User: The target is a PilZ domain-containing protein from Streptomyces.

Target sequence: MTHSNLREPSTGNTASGGPVQAGPGRAIPATDASGGKALLNPEMAARPFDFRGHGVFEREVTLPGSRGAGTMVLASITEFSPVTDDPIMGSAIVTLHSVAPQSGGTVKVRMEVRWPEDLSVRVQFMYFL

Starting minibinder: SKYASHIKVYVPGGKSLNLALKGLTLDEVIEKIKEFLEKNVKDKKKVKTFLKEARKMLREVMS

The predicted pose of the binder on its target:
């Protein structure tokens, strides 16, 4: 797995856009890293998403099948290598500040990556359908 | 592999649990989630289902 994921959508696990700061009309999309296996049981799904960033940043992603703001969610955050696609226990502190399901079936997530440059993180969402 | 460093559990009504995983066992994490859910979620069947799947997911990222 190489560094970039948006320009090569089939490589799967990473958010596009790297460290380039987009203007107001350009969002950095998250990548669904599920590999096609989202359903845990008839009532619940799990969806990983990959992001790149540093400092405190926010993203919004769709949780397919989500019941909107009434959904219970577990989220975990892990740094990973975009080169090897392996998880990293590195020196950067990564945290989740907020996980807020929206009425339209998306979730807003505020993350912190305490590093001077963009790193890749994976947020695994588990939620009720 | 023990790579996840942090979790958040959100429930309807805007309440959430924020938990750093360092130094905790899987059982300890599940107990904290259970305590949070029992206080904040009326539907006890949903709590049971959620905890069952949370244990499976967290076992993969904490072992």

Advisor: All structures and binding effects here come from computed models of the complex, not from measurements.

User: With the starting binder as the template, what does Tyr10→Phe + Glu53→Leu do?

Advisor: It is predicted to be very harmful. Phe10 keeps tyrosine's backbone hydrogen bond to target Val73 and its contact with Pro101. Leu53, on the binder's second helix, loses glutamate's hydrogen bond to target Asn41 and its packing against Leu40 and Met126. That looks the likelier cost, though this step does not separate the replacements.

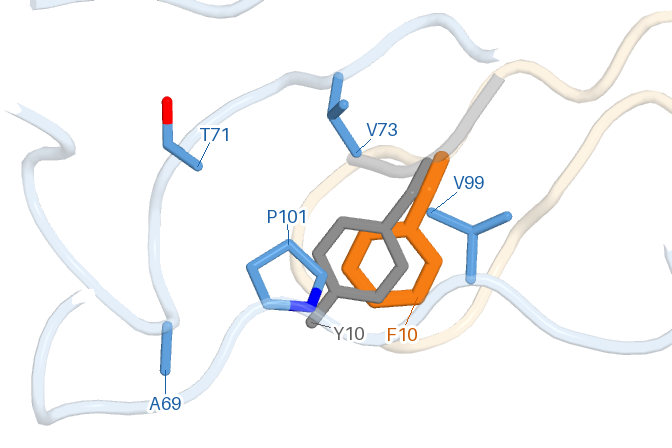
Tyr10→Phe near target Val73 and Pro101, with the old side chain gray, the new one orange and target residues blue. Each close-up shows one of several predicted models, with close polar atoms joined by dashes; the text goes by what most predictions agree on, which may be fewer bonds.

User: What about Val11→Leu?

Advisor: It is predicted to be harmless, without gain. Either side chain reaches from the binder's first strand to target Met72, so there seems to be room for the extra carbon. The template keeps valine.

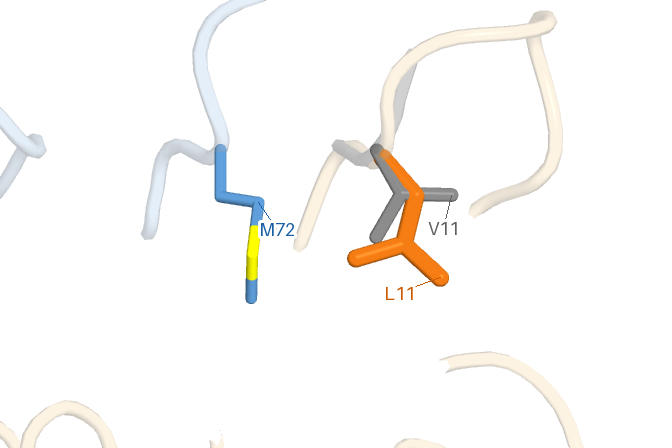
Val11→Leu beside target Met72.

User: And Pro12→Lys + Leu58→Arg?

Advisor: This is computed to be highly unfavorable, and no reliable complex emerges. In the template, loop residue Pro12 rests against target Gly70 and Thr71, and helical Leu58 against target Leu74. Long, charged side chains may suit these spots poorly.

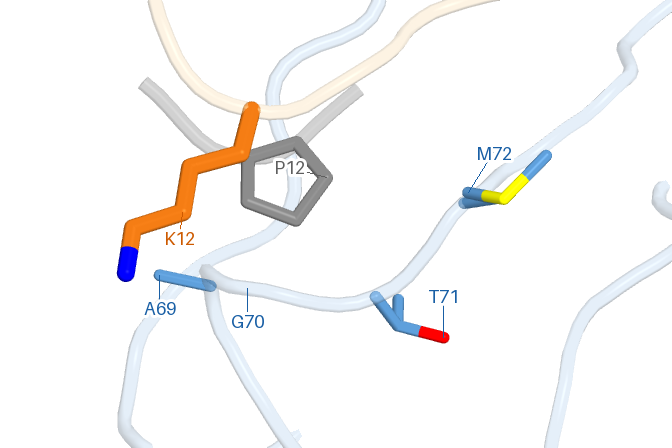
Pro12→Lys near target Gly70 and Thr71.

User: How does His6→Tyr + Ile7→Val + Phe50→Tyr fare?

Advisor: It is predicted to impair binding severely, leaving the binder's placement uncertain. On the template's first strand, His6 pairs with target Ile77, and Ile7 touches target Leu74 and Ser76. Phe50 extends from the second helix into a hydrophobic target patch of Met44, Met72, Val73, Leu74, Met126 and Phe128. Any of these replacements could be responsible.

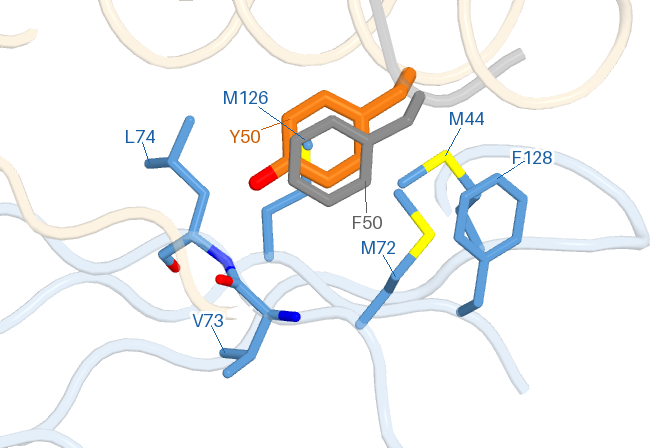
Phe50→Tyr among target Met44, Met72, Leu74 and Phe128.

User: What of Tyr3→Leu + Leu37→Trp + Phe50→Ile?

Advisor: The step is predicted to be very harmful, with no dependable binding arrangement. The template's loop residue Tyr3 lies against target Met89, and Leu37, on the first helix, against target Met72. Tryptophan might crowd its site, while isoleucine might underfill the hydrophobic patch.

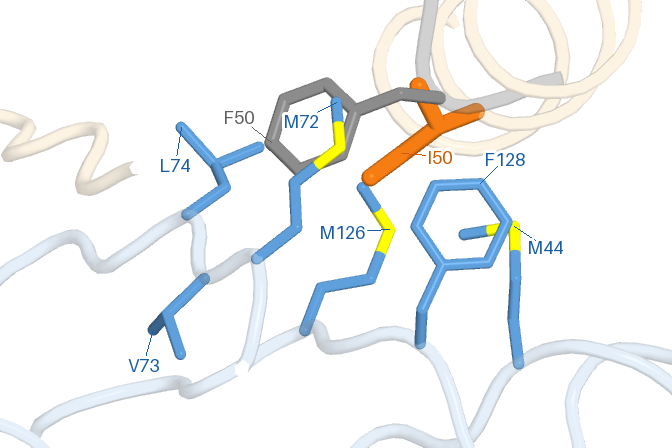
Phe50→Ile facing target Met44, Met72, Leu74 and Phe128.

User: And Phe50→Met + Ala54→Val + Met57→Thr?

Advisor: It is computed to be strongly unfavorable. In the template, these positions line the helix face turned toward target Leu74 and Met126, with Ala54 only grazing them. Losing the ring could spoil the fit, and beta-branched valine and threonine are relatively poor helix formers, but the model is too uncertain to show new contacts.

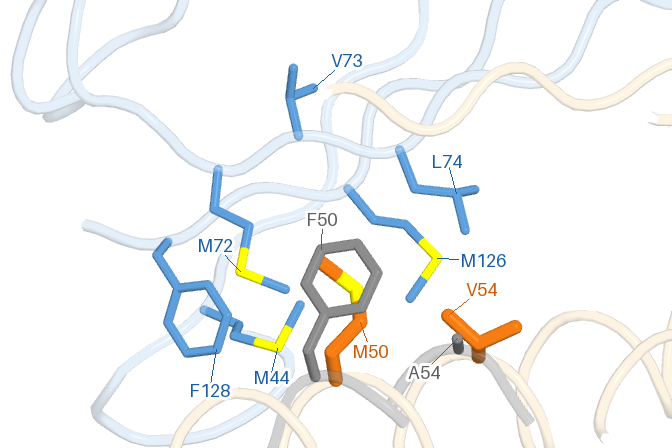
Phe50→Met + Ala54→Val near target Leu74, Met126 and Phe128.

User: What happens with His6→Ser + Pro12→Gly + Lys46→Glu?

Advisor: Together they are predicted to be harmless, and the template stays. Ser6 keeps the strand pairing and trades contact with target Thr95 for a hydrogen bond to the Leu96 backbone. On the second helix, Glu46 turns a like-charge encounter with target Arg67 into a salt bridge. However, Gly12 gives up proline's packing, and binder positions 37 and 46 lose touch with target Met72. Gains and losses may cancel.

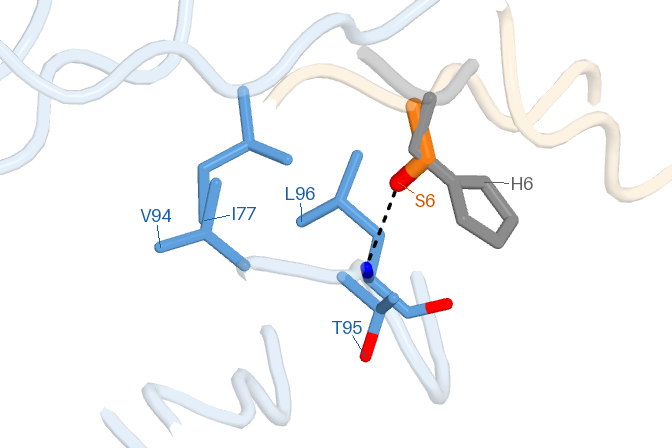
His6→Ser near target Ile77, Thr95 and Leu96.

User: What does Phe50→Tyr do alone?

Advisor: It is predicted to impair binding greatly, with no trustworthy complex. The only addition is a hydroxyl, so the target's hydrophobic patch probably cannot accommodate it or satisfy its hydrogen bonding. This replacement would suffice to explain the earlier step containing it.

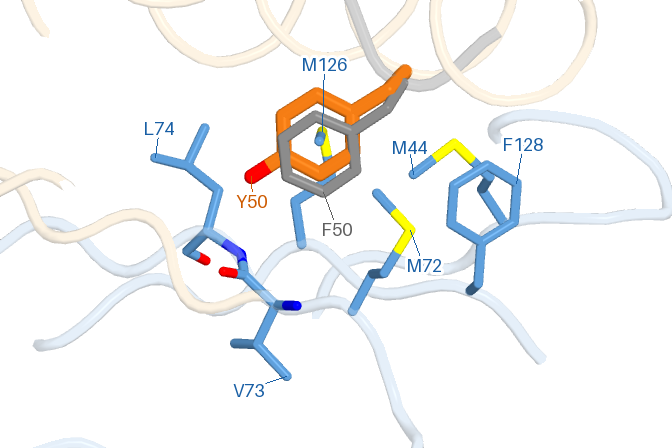
Phe50→Tyr amid target Met72, Leu74, Met126 and Phe128.

User: How about Lys46→Arg?

Advisor: It is computed to be neutral and is not kept. Arginine still touches target Phe128, but no longer meets Met72 or sits close to Arg67. With the glutamate result, this suggests that charge at binder position 46 matters little.

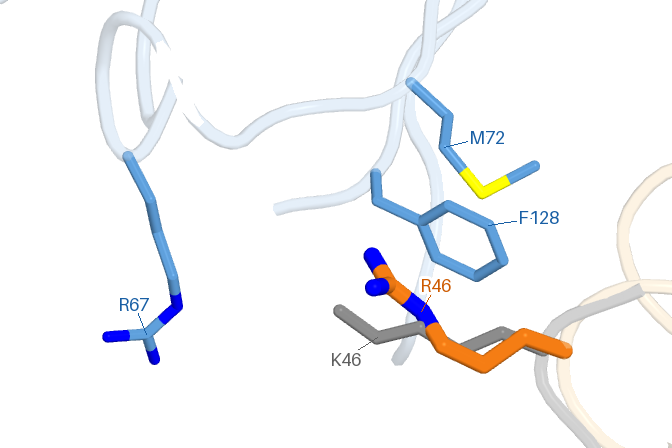
Lys46→Arg with target Arg67, Met72 and Phe128.

User: And Tyr3→Glu + Leu37→Met + Leu58→Phe?

Advisor: This is predicted to be very harmful. The original residues touch target Met89, Met72 and Leu74, respectively. A charge beside methionine or disturbed helix packing could be costly, but without a reliable complex the cause remains open.

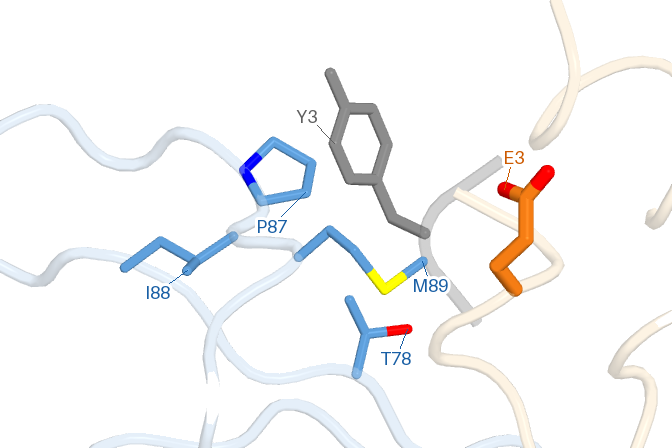
Tyr3→Glu near target Pro87 and Met89, with the variant superimposed on the template's pose.

User: What does Lys2→Asn + Val61→Gln do?

Advisor: It is predicted to improve binding greatly and becomes the template. Neither old residue has a consistent target contact. Gln61, near the end of the second helix, now hydrogen-bonds to target Ser76, while Asn2 merely brushes target Met89. Binder Ser5 also gains a hydrogen bond to the target's Ile77 backbone. Glutamine's longer, polar side chain is a plausible cause, though it is not tested alone.

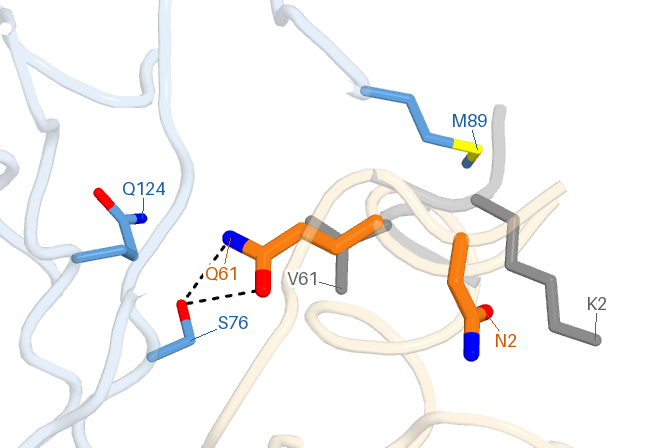
Val61→Gln + Lys2→Asn with target Ser76, Met89 and Gln124.

User: On that template, what about Ser1→Val + Tyr10→Phe + Met57→Lys?

Advisor: The step is computed to be highly unfavorable. Val1 gains contact with target Met89, and Phe10 keeps the strand pairing. Lys57, however, loses methionine's packing against target Leu74 and Gln124, and binder Ile7 also parts from Leu74. A charge beside the hydrophobic patch may be the main problem.

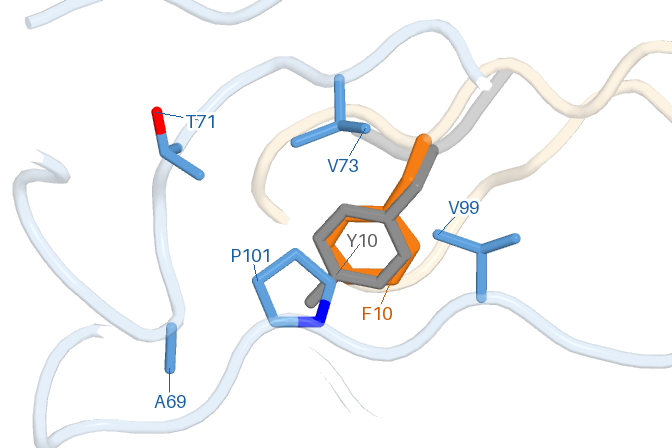
Tyr10→Phe beside target Val73 and Pro101.

User: And Lys46→Gly + Phe50→Arg?

Advisor: It is predicted to impair binding severely, and the binder finds no convincing placement. Both template residues touch target Met72 and Phe128. Arginine would bring charge into that nonpolar surface, while glycine could loosen the helix.

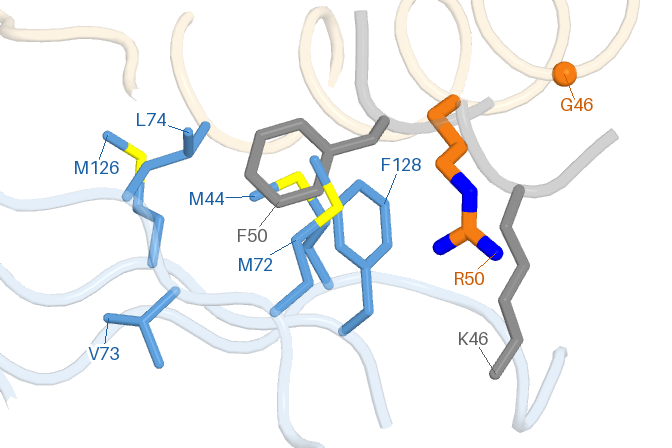
Phe50→Arg + Lys46→Gly near target Met72, Leu74 and Phe128.

User: What about Lys8→Gln?

Advisor: It is predicted to be helpful and joins the template. This first-strand position keeps its backbone pairing with target Ala75 and its contacts with Ser98 and Val99, losing His97 but adding a hydrogen bond to the Val99 backbone. Binder Asn18 gains one to the target's Leu96 backbone, while binder Ser5 loses its added bond. An uncharged side chain may sit more comfortably here.

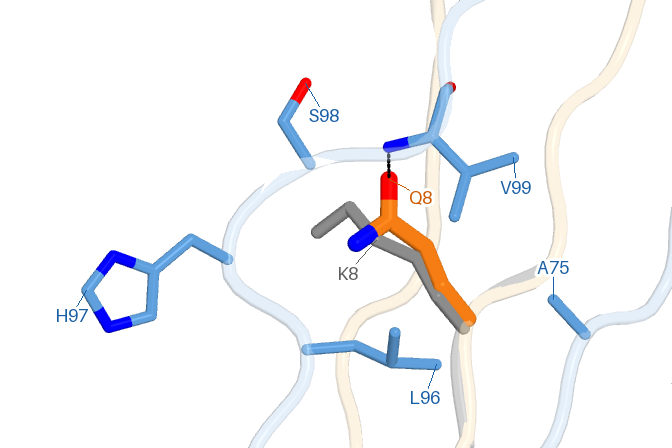
Lys8→Gln near target Ala75, Ser98 and Val99.

User: How does Tyr10→Phe + Met57→Phe fare?

Advisor: It is predicted to be harmless, leaving the template unchanged. Phe57 retains contact with target Leu74 and Gln124 and adds Ala46, Phe125 and Met126. Phe10 loses the hydrogen bond that tyrosine makes to the target's Ala69 backbone in this template. These effects may offset each other, or both may be small.

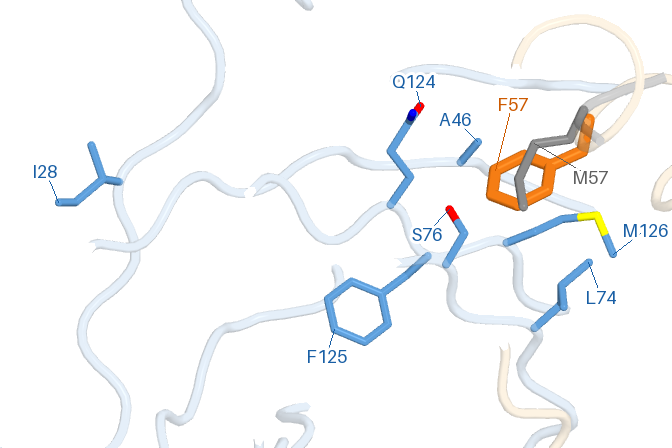
Met57→Phe among target Ala46, Leu74, Gln124 and Met126.

User: And Val47→Ile?

Advisor: It is computed to be neutral, so valine stays. Neither side chain at this second-helix position consistently reaches the target, which probably explains the result.

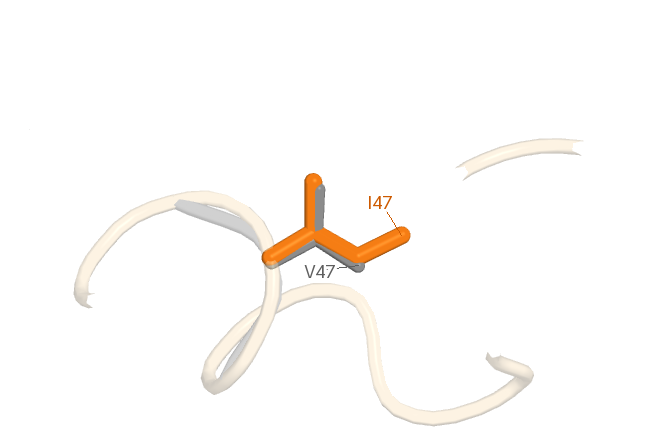
Val47→Ile, with no target residue near enough to draw.

User: What does Asn2→Tyr + Gln8→Ile + Thr49→Ile do?

Advisor: It is predicted to improve binding, and all three are kept. Ile8 preserves the strand pairing, gives up glutamine's bond to target Val99 and gains packing against Leu96. Ile49, on the second helix, meets target Met44 and Phe128 as threonine does, while Tyr2 only skims target Met89. Binder Leu58 loses contact with target Leu74. Better hydrophobic matching by the isoleucines is plausible, but no replacement can be credited individually.

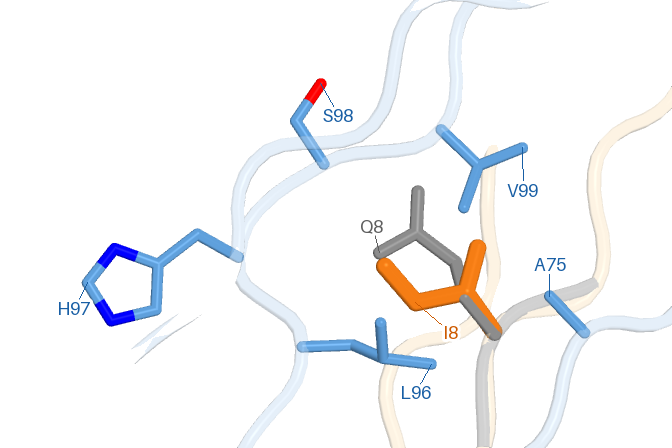
Gln8→Ile beside target Leu96, Ser98 and Val99.

User: Which design is best overall?

Advisor: The best carries Lys2→Tyr + Lys8→Ile + Thr49→Ile + Val61→Gln relative to the start. It is computed to be far more favorable, with a confidently modelled interface.

Its sequence is: SYYASHIIVYVPGGKSLNLALKGLTLDEVIEKIKEFLEKNVKDKKKVKIFLKEARKMLREQMS

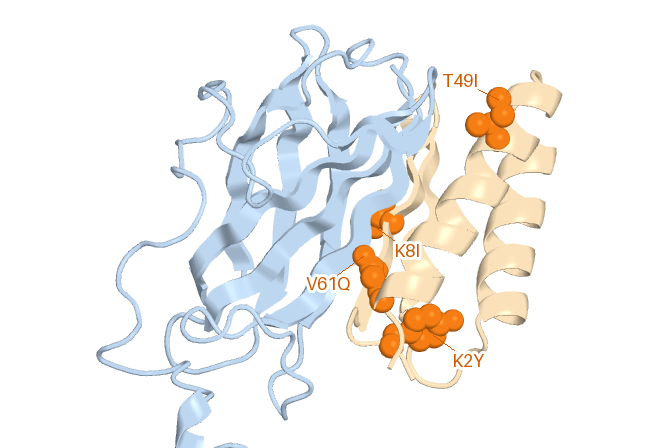
The final complex, with the target pale blue, the binder pale orange and side chains differing from the start as orange spheres.

User: What does this target want from a binder?

Advisor: The predictions favor a binder strand whose positions 5, 6, 8 and 10 pair with the backbone of target Ile77, Ala75 and Val73, with uncharged glutamine or isoleucine at position 8.

Alongside it, they favor a helix that sets Phe50 into the hydrophobic patch around target Met72, Leu74 and Phe128, flanked by nonpolar side chains such as Ile49 and methionine or phenylalanine at 57. Polar groups fit at the edges, where binder Glu53 reaches target Asn41 and binder Gln61 reaches target Ser76. Binder positions 11, 46 and 47 tolerate conservative replacements.

The clearest thing to avoid is replacing Phe50, where even tyrosine is predicted to be very harmful. Leucine at binder position 53 and charges at 3, 12, 57 or 58 also look risky, though that evidence comes only from combined replacements.